The surface that the binder covers on this target joins a greasy patch to a charged rim. The target is a response regulator receiver from Cupriavidus, and the sequence may be one domain of a longer protein. Receiver domains typically work in bacterial signalling, where they accept a phosphate group. The binder is a nanobody, a single antibody domain that meets its target largely through three loops, CDR1, CDR2 and CDR3, carried on a framework. Structures and binding changes alike are computed here, not measured in a lab.

Target sequence: MSHRTQLHDLTVYILEHAGPIRTRQLRLLKAVTGMQVVGAGTDAEADLPVLEALRPDIVLVGLRTGQSLRHVRLLTVKLPESTLIVLSNSGSALMRKACLRAGGSYCFDKTLEVDKLRTALLEISGTAPRSSEP

Starting binder sequence: QVQLVESGGGLVQAGGSLRLSCAASGSDFSLYWMGWYRQAPGKQRDFLAVIIDSGKTNYADSVKGRFTISRDNAKNTAYLQMNSLKVEDTAVYYCAARLSSRRRDIYWGQGTQVTVSS

The two are predicted to dock like this:
């Protein structure tokens, strides 16, 4: 194997409609060792061709207030290898259960639970397999 | 294995334009997605743009509308056309590539300096 099979960053794609929140998420990801952003956008369906080609390890799926979980279900089917971190404007137990049932691996309030998001990213980074994954 | 060499960096006046090139060798370029990143002194590396093997693109908000990524598979080269340059665009610019069939194993070029003067 070549030198490129050494430890490499996990890849992250961000889907977040609100510009300031997306900027904050980008700043957070830059601070986490072992993460490399490979794309950002606002709409899972519009970005699907790029998402399917990139096959990121992690997708941050930002939901607008009142948005259905249809995009979480779509990404679960289309990106079965990706860890989906769902970020919503609601911290309710009902929302958390619905996100997880739709296929999200994690579900956090995008403004009130930034520390939990950071912890989850660090945990994922610390347990990630070495690069060379087919 | 793919090797990447950036070129086209330099000093440019604010409001000006610059075109970066990323020449790829050692592998079939058409099998890769390509990306551009930049890193300013004291800052972390920023994602700018990606172009996948089909030619579809994605851009960071900070450069959307000003920068255009493209590729020429016949020349094994990716490009970043940068228009309406700002002093804030001053950075080392890096080309990146990964086999479309892989999830990781990103290859990086050496970087090319872009300096935008006011």
């Amino acid at each position: 194997m070549s030198h490129r099979t050494q430890l490499h960053d996990l890849t992250v794609y961000i889907l977040e409609h609100a510009g300031p929140i997306r900027t904050r998420q980008l700043r957070l990801l830059k601070a986490v060792t072992g993460m490399q952003v490979v794309g950002a956008g606002t709409d899972a369906e519009a970005d699907l061709p790029v998402l399917e080609a990139l096959r990121p390890d992690i997708v941050l799926v930002g939901l607008r207030t009142g948005q259905s979980l249809r995009h979480v279900r779509l990404l679960t089917v289309k990106l079965p290898e990706s860890t989906l971190i769902v970020l919503s404007n609601s911290g309710s137990a009902l929302m958390r259960k619905a996100c997880l049932r739709a296929g999200g691996s994690y579900c956090f309030d995008k403004t009130l639970e930034v520390d939990k998001l950071r912890t989850a990213l660090l945990e994922i980074s610390g347990t990630a397999p070495r690069s060379s994954e087919p | 294995q793919v090797q990447l060499v950036e070129s086209g960096g330099g000093l440019v006046q604010a409001g000006g334009s610059l075109r970066l090139s990323c020449a790829a060798s050692g592998s079939d370029f058409s099998l890769y997605w390509m990306g551009w990143y930049r890193q300013a002194p004291g800052k972390q590396r920023d994602f700018l743009a990606v172009i996948i093997d089909s030619g579809k693109t994605n851009y960071a908000d900070s450069v959307k509308g000003r920068f255009t990524i493209s590729r020429d598979n016949a020349k094994n080269t990716a490009y970043l056309q940068m228009n309406s340059l700002k002093v804030e665009d001053t950075a080392v610019y890096y080309c990146a590539a990964r086999l479309s069939s892989r999830r990781r194993d990103i290859y990086w070029g050496q970087g090319t300096q872009v300096t935008v003067s006011s």

Residues are numbered sequentially along each chain. In the modelled starting complex, the binder's Trp33, Val50 and Ile52 cover a nonpolar patch that includes the target's Val38, Val50, Ala53 and Leu54. Charges pair up around it: the binder's Asp46 with the target's Lys30, its Asp61 with Arg22, and its Arg103 and Arg104 with Asp57. Each trial alters the best design so far, which at first is the starting design, and a change is carried forward only if binding is predicted to improve.

Begin in CDR3. Ser101 uses its backbone to hydrogen-bond with the target's Arg55, and its neighbor Arg102 grazes that same arginine. What is the expected affinity change for the variant with serine 101 to aspartate and arginine 102 to leucine?

Prediction: A decrease. The model does not place the new side chains reliably, so their contacts can't be read. An aspartate near Arg55 might seem helpful, yet the pair loses ground, and nothing here says which change is to blame. The starting design stays the best so far.

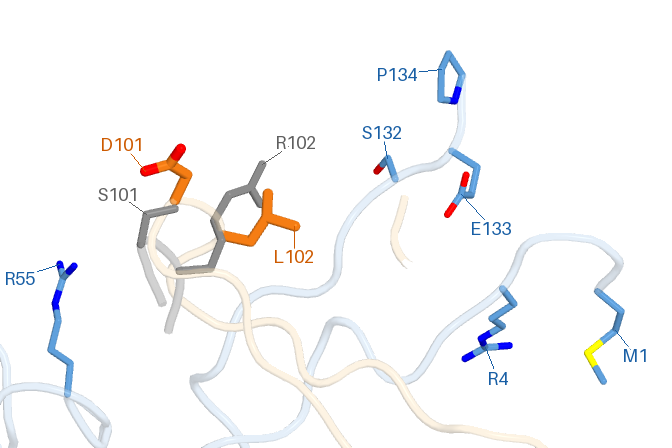
Close-up of serine 101 to aspartate and arginine 102 to leucine, old side chains gray, new ones orange, and target residues blue, including Arg55 and Glu133. In every panel, a dashed line is a polar contact in that particular model; a bond that most other predictions lack is treated as absent in the text.

Now CDR2 and CDR3 together. Ile52 nestles against the target's Val50, Ala53 and Leu54, while the side chain of Arg98 hydrogen-bonds to the backbone of Leu54. What would you expect if isoleucine 52 to leucine and arginine 98 to glutamine were applied together and tested against the target?

Prediction: Expect much weaker binding, likely. The new contacts are too uncertain to describe, and two changes made at once can't be told apart. The best design so far is unchanged.

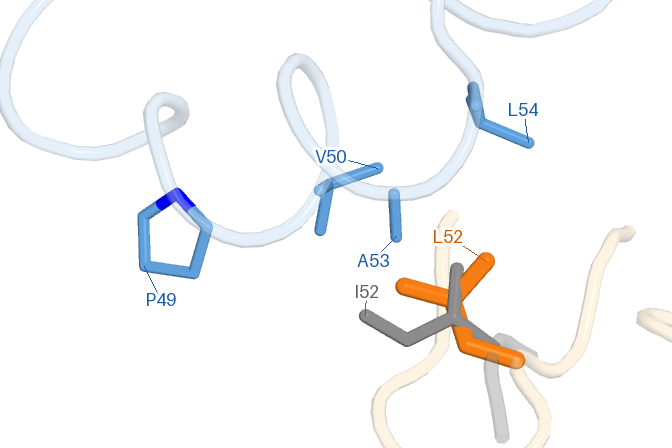
Close-up of isoleucine 52 to leucine, near the target's Pro49, Val50, Ala53 and Leu54.

Further along CDR2, the side chain of Asn58 hydrogen-bonds to the target's Tyr13 and to the backbone of Ala40. Tyr59 beside it only brushes Ala40. Is the effect of asparagine 58 to leucine with tyrosine 59 to leucine on affinity positive, negative, or null?

Prediction: Negative, and strongly so. The variant's pose is unclear, but leucine's side chain cannot hydrogen-bond, so losing the polar links of Asn58 is a likely part of the cost. Both residues revert.

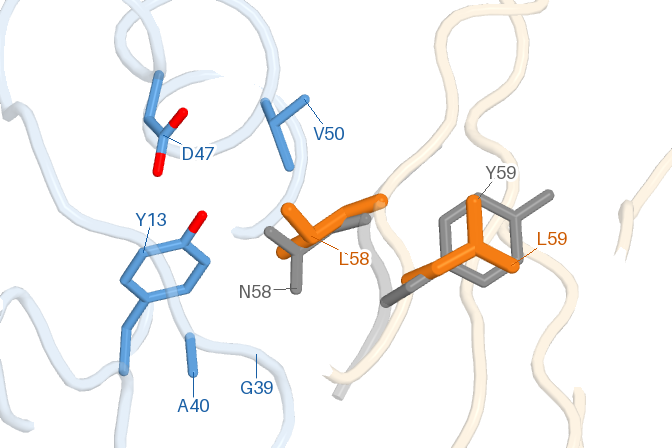
Close-up of asparagine 58 to leucine and tyrosine 59 to leucine, near the target's Tyr13, Ala40 and Asp47.

Return to Ile52, which sits against the target's Val50, Ala53 and Leu54, and change it alone. What consequence does isoleucine 52 to leucine have for the binding of the binder to the target?

Prediction: Binding becomes much weaker. The modelled contacts are again unreliable. Leucine is as greasy as isoleucine and the same size, so the likely issue is shape: the two branch at different points. The best design so far keeps Ile52.

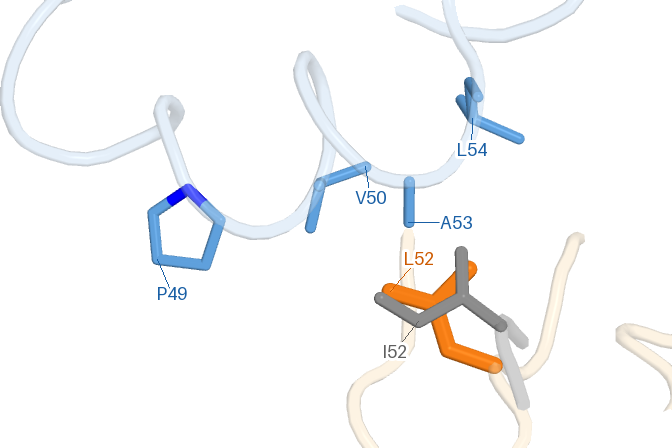
Close-up of isoleucine 52 to leucine as a single change, near the target's Val50, Ala53 and Leu54.

Arg102 in CDR3 has only a light touch on the target's Arg55. What is the expected affinity change for the arginine 102 to tyrosine variant?

Prediction: A decrease. No trustworthy contacts emerge for Tyr102. Tyrosine, like the leucine tried earlier, removes a positive charge, which may matter here, though so slight a contact explains little. Arg102 remains.

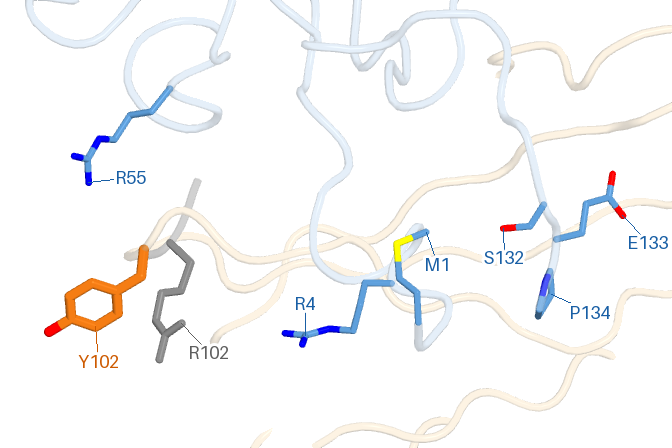
Close-up of arginine 102 to tyrosine, near the target's Arg4, Arg55 and Glu133.

Ile52 could also be swapped for something larger and aromatic, in the same spot facing the target's Val50, Ala53 and Leu54. What would you expect if isoleucine 52 to tyrosine were applied to the binder and then tested against the target?

Prediction: Expect much weaker binding, probably. The model is unsure where Tyr52 goes. Tyrosine is bulkier than isoleucine and carries a polar hydroxyl, so it probably suits this snug, nonpolar spot poorly. The best design so far stands.

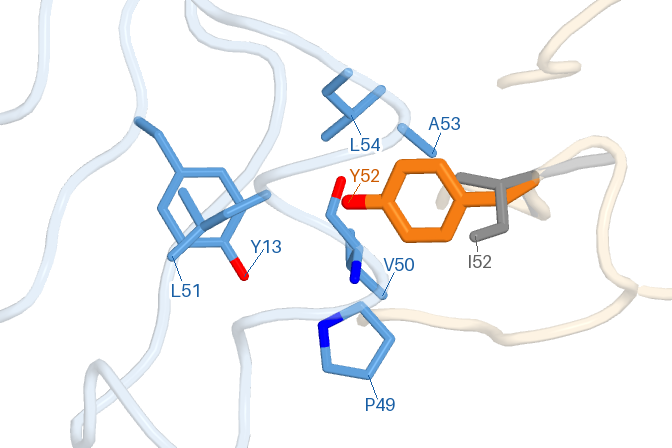
Close-up of isoleucine 52 to tyrosine, laid onto the earlier design's pose, near the target's Val50, Ala53 and Leu54.

Two CDR3 residues change next. Arg98 hydrogen-bonds through its side chain to the backbone of the target's Leu54, and Asp105 lightly meets the target's His8 and Ser131. Is the effect of arginine 98 to histidine with aspartate 105 to histidine on affinity positive, negative, or null?

Prediction: Negative. The contacts of the two histidines can't be settled, so neither the reason nor the share of each change is clear. Both original residues stay.

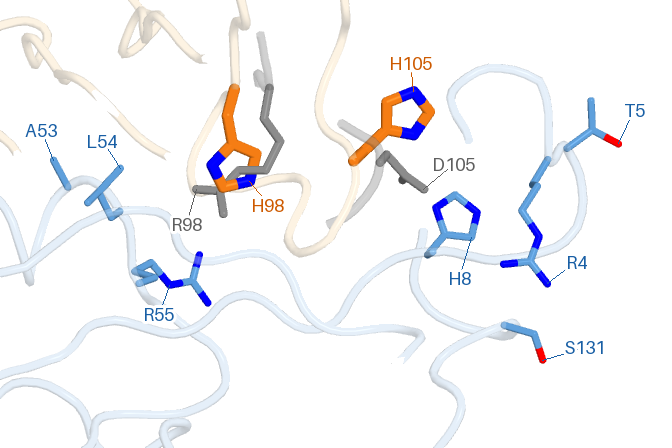
Close-up of arginine 98 to histidine and aspartate 105 to histidine, near the target's His8, Leu54 and Ser131.

In CDR1, Trp33 lies against the target's Val38 and Leu54. In CDR3, Leu99 has no steady contact with the target. What consequence does tryptophan 33 to histidine with leucine 99 to aspartate have for the binding of the binder to the target?

Prediction: Binding becomes much stronger. The side chain of His33 now hydrogen-bonds to the backbone of the target's Ala53 while resting on Ala53 and Leu54. Asp99 still has no steady contact. The smaller, more polar ring may suit this edge better than tryptophan, but the two changes were never separated. Both are carried forward in the new best design so far.

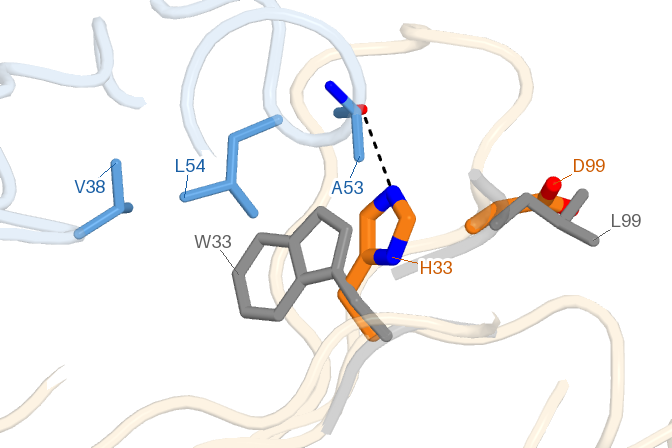
Close-up of tryptophan 33 to histidine and leucine 99 to aspartate, near the target's Val38, Ala53 and Leu54.

In this design, Lys56 of CDR2 rests on the target's Pro49, and Asn58 keeps its hydrogen bonds to Tyr13 and the Ala40 backbone. What is the expected affinity change for the variant with lysine 56 to arginine and asparagine 58 to tyrosine?

Prediction: A large decrease. The new side chains have no dependable placement. Lysine to arginine preserves the charge, so the larger Tyr58 is the likelier suspect, though this pair can't prove it. Neither change is kept.

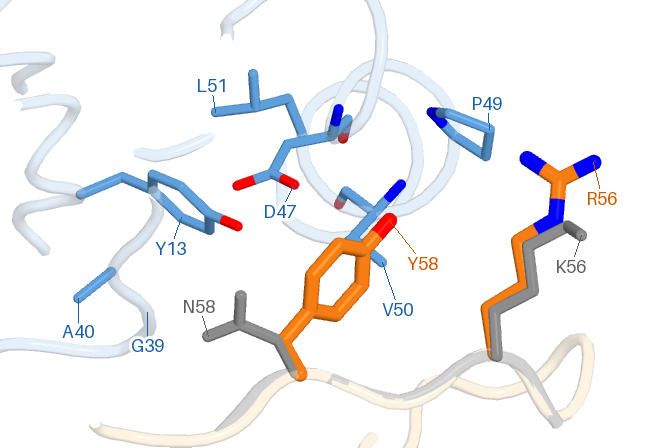
Close-up of lysine 56 to arginine and asparagine 58 to tyrosine, laid onto the earlier design's pose, near the target's Tyr13, Ala40 and Pro49.

Ile52 still lies against the target's Val50, Ala53 and Leu54, now with His33 nearby in the design, while Ser101 has no steady contact. What would you expect if isoleucine 52 to leucine and serine 101 to glutamate were applied together and tested against the target?

Prediction: Expect much weaker binding, likely. This time Leu52 is placed clearly, and it reaches the same three target residues. Glu101 just grazes Arg55. The binder's Lys56 gains the target's Val50, while the binder's own Val50 loses Leu54. These contacts hardly account for so large a drop; a poorer fit of leucine's shape remains a guess. The best design so far is kept.

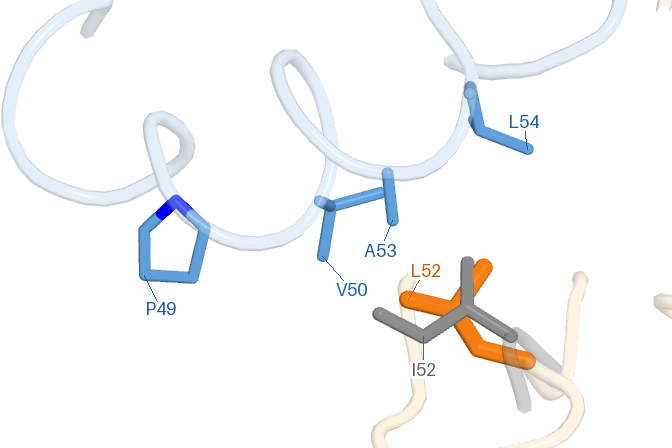
Close-up of isoleucine 52 to leucine, made alongside serine 101 to glutamate, near the target's Val50, Ala53 and Leu54.

Thr57 in CDR2 slightly touches the target's Val50, next to Asn58 with its links to Tyr13 and Ala40. Is the effect of threonine 57 to alanine with asparagine 58 to tyrosine on affinity positive, negative, or null?

Prediction: Negative, by a wide margin. The modelled contacts are not firm enough to interpret. Tyrosine at 58 is again part of a losing pair, but the share due to Ala57 stays unknown. Thr57 and Asn58 are retained.

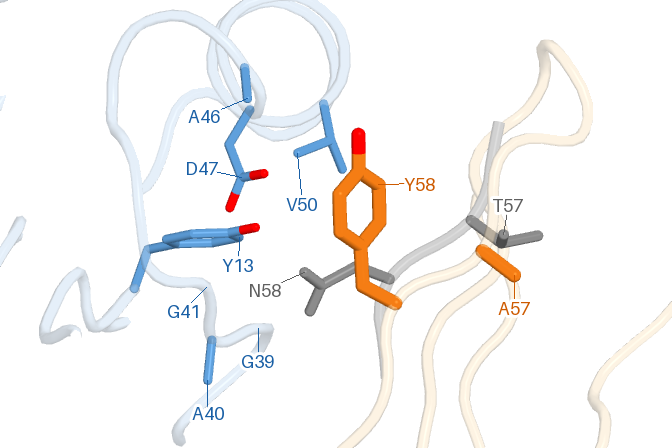
Close-up of threonine 57 to alanine and asparagine 58 to tyrosine, near the target's Tyr13, Ala40 and Val50.

Now Asn58 changes by itself, putting its hydrogen bonds to Tyr13 and the Ala40 backbone at stake. What consequence does asparagine 58 to tyrosine have for the binding of the binder to the target?

Prediction: Binding becomes much weaker. The pose is uncertain, but this single change shows that tyrosine at 58 is costly without any partner. It is far bulkier than asparagine and lacks its amide, so it probably fits poorly. Asn58 stays.

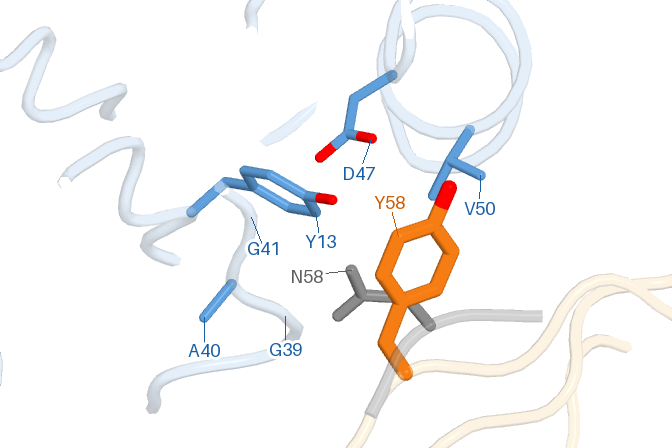
Close-up of asparagine 58 to tyrosine as a single change, near the target's Tyr13, Ala40 and Asp47.

Arg98 in CDR3 now lies against the target's Thr11 as well as hydrogen-bonding to the Leu54 backbone. What is the expected affinity change for the arginine 98 to glutamine variant?

Prediction: An increase. Gln98 keeps the hydrogen bond to the Leu54 backbone but gives up Thr11, and the binder's Tyr37 loses its own hydrogen bond to the Val37 backbone. Contacts alone would not foretell a gain. Perhaps it helps to drop a positive charge that had no acidic partner here. Gln98 joins His33 and Asp99 in the new best design so far.

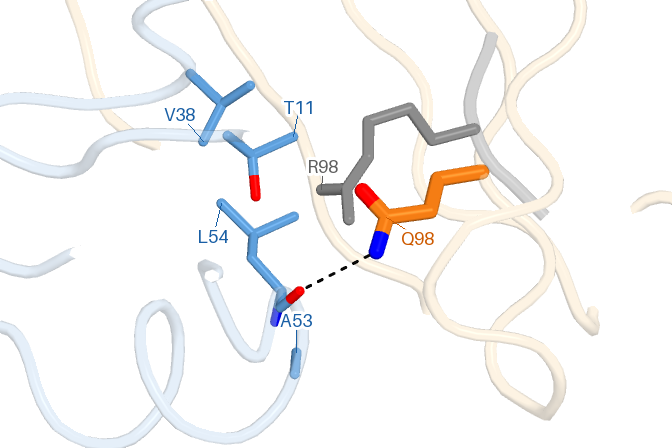
Close-up of arginine 98 to glutamine, near the target's Thr11, Ala53 and Leu54.

Ser100, also in CDR3, makes faint contact with the target's Arg55. What would you expect if serine 100 to arginine were applied to the binder and then tested against the target?

Prediction: Expect weaker binding, probably. Arg100 touches Arg55 no more than serine did. The binder's Arg104 gains Leu10, and Tyr37 trades Gln36 for a hydrogen bond to the Val37 backbone, but Arg103 now has its charge close to the like charge of Arg55. Crowding more positive charge here is a plausible cost. Ser100 remains.

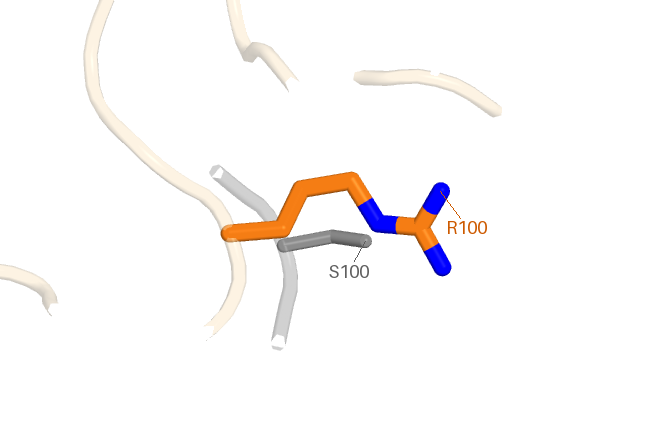
Close-up of serine 100 to arginine, with no target residue close enough to be drawn.

Arg103 is a busy CDR3 residue: it forms salt bridges with the target's Asp57 and Glu81, hydrogen-bonds to the backbones of Arg55 and Glu81, and lies along both. In CDR2, Lys56 rests on Pro49. Is the effect of lysine 56 to methionine with arginine 103 to glutamate on affinity positive, negative, or null?

Prediction: Negative, and heavily so. Glu103 keeps no steady contact, whereas Met56 touches Pro49 and Val50, and Gln98 picks up Leu54. A negative charge facing Asp57 and Glu81 should be repelled, which probably explains much of the loss, although Met56 was not tested alone. Both changes are dropped.

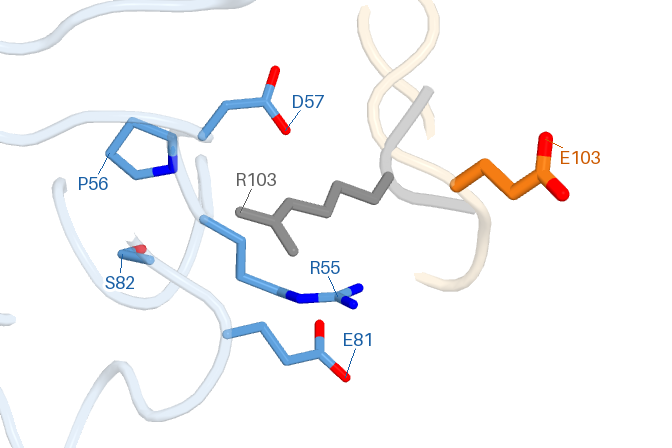
Close-up of arginine 103 to glutamate, near the target's Arg55, Asp57 and Glu81.

Asn58 bonds to Tyr13 and the Ala40 backbone as before, and Ser101 skims Arg55. What consequence does asparagine 58 to aspartate with serine 101 to glycine have for the binding of the binder to the target?

Prediction: Binding becomes much weaker. Asp58 actually keeps both hydrogen bonds, and the backbones of Gly101 and Ser100 each gain one to Arg55. But Asp58 also brings its negative charge close to the target's Asp47, and that repulsion may outweigh the gains. The role of Gly101 is not isolated. The best design so far holds.

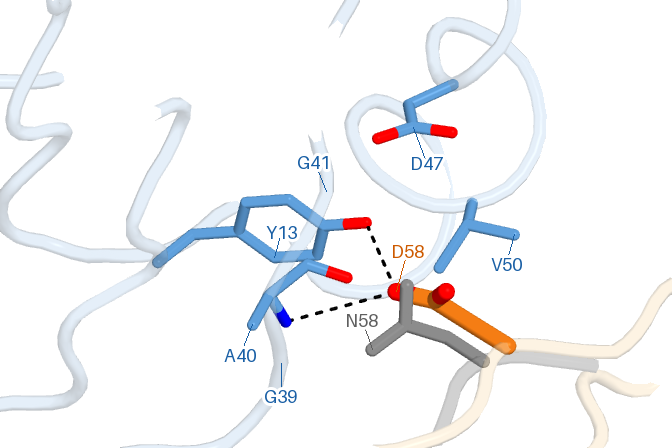
Close-up of asparagine 58 to aspartate, near the target's Tyr13, Ala40 and Asp47.

Finally, consider a gentler swap at Arg103, with its salt bridges to Asp57 and Glu81, alongside one at Tyr59, which barely reaches Ala40. What is the expected affinity change for the variant with tyrosine 59 to glutamate and arginine 103 to lysine?

Prediction: A decrease. Lys103 keeps its positive charge but touches only Arg55, without the salt bridges. Glu59 meets Ala40 as lightly as tyrosine did, and Asn58 loses its bond to Tyr13. New contacts from Tyr37, Ser100 and Trp108 do not make up for this. Lysine has fewer groups for hydrogen bonding than arginine, a likely handicap, but Glu59 may contribute too.

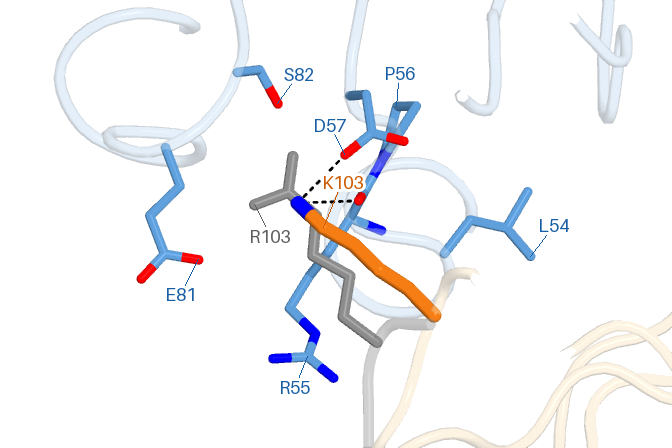
Close-up of arginine 103 to lysine, near the target's Arg55, Asp57 and Glu81.

The overall best is therefore the starting design with three changes, tryptophan 33 to histidine, leucine 99 to aspartate and arginine 98 to glutamine, and it is predicted to bind far better than the start.

Final binder sequence: QVQLVESGGGLVQAGGSLRLSCAASGSDFSLYHMGWYRQAPGKQRDFLAVIIDSGKTNYADSVKGRFTISRDNAKNTAYLQMNSLKVEDTAVYYCAAQDSSRRRDIYWGQGTQVTVSS

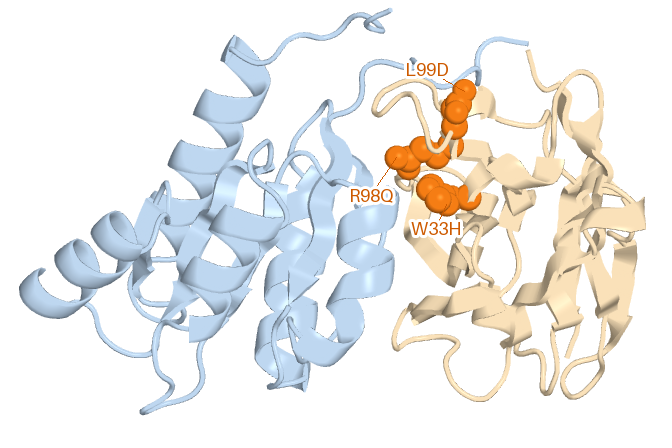
The whole final complex, target pale blue and binder pale orange, with the side chains that differ from the start shown as orange spheres.

What does this target want from a binder? Against its nonpolar patch of Val50, Ala53 and Leu54, the predictions favor isoleucine at 52; leucine and tyrosine each fail there alone, so greasiness is not enough. At 58 they favor asparagine, small, polar and uncharged, facing Tyr13 and Ala40. Tyrosine is costly there by itself, while leucine and aspartate fell in pairs. Near Asp57 and Glu81 they favor arginine at 103, since glutamate and lysine both lost, though each had company. Arg102 also seems worth keeping, despite its faint contact.

Beside Ala53 and Leu54, a side chain that can hydrogen-bond to the target's backbone looks useful: glutamine at 98 helped alone, and histidine at 33 helped together with aspartate at 99. Avoid bulk or negative charge at 58, negative charge at 103, and extra positive charge at 100, close to Arg55. Position 101 stays open, because it was never changed alone. And contacts are only a guide: leucine at 52 kept all of its own and was still predicted to bind far worse.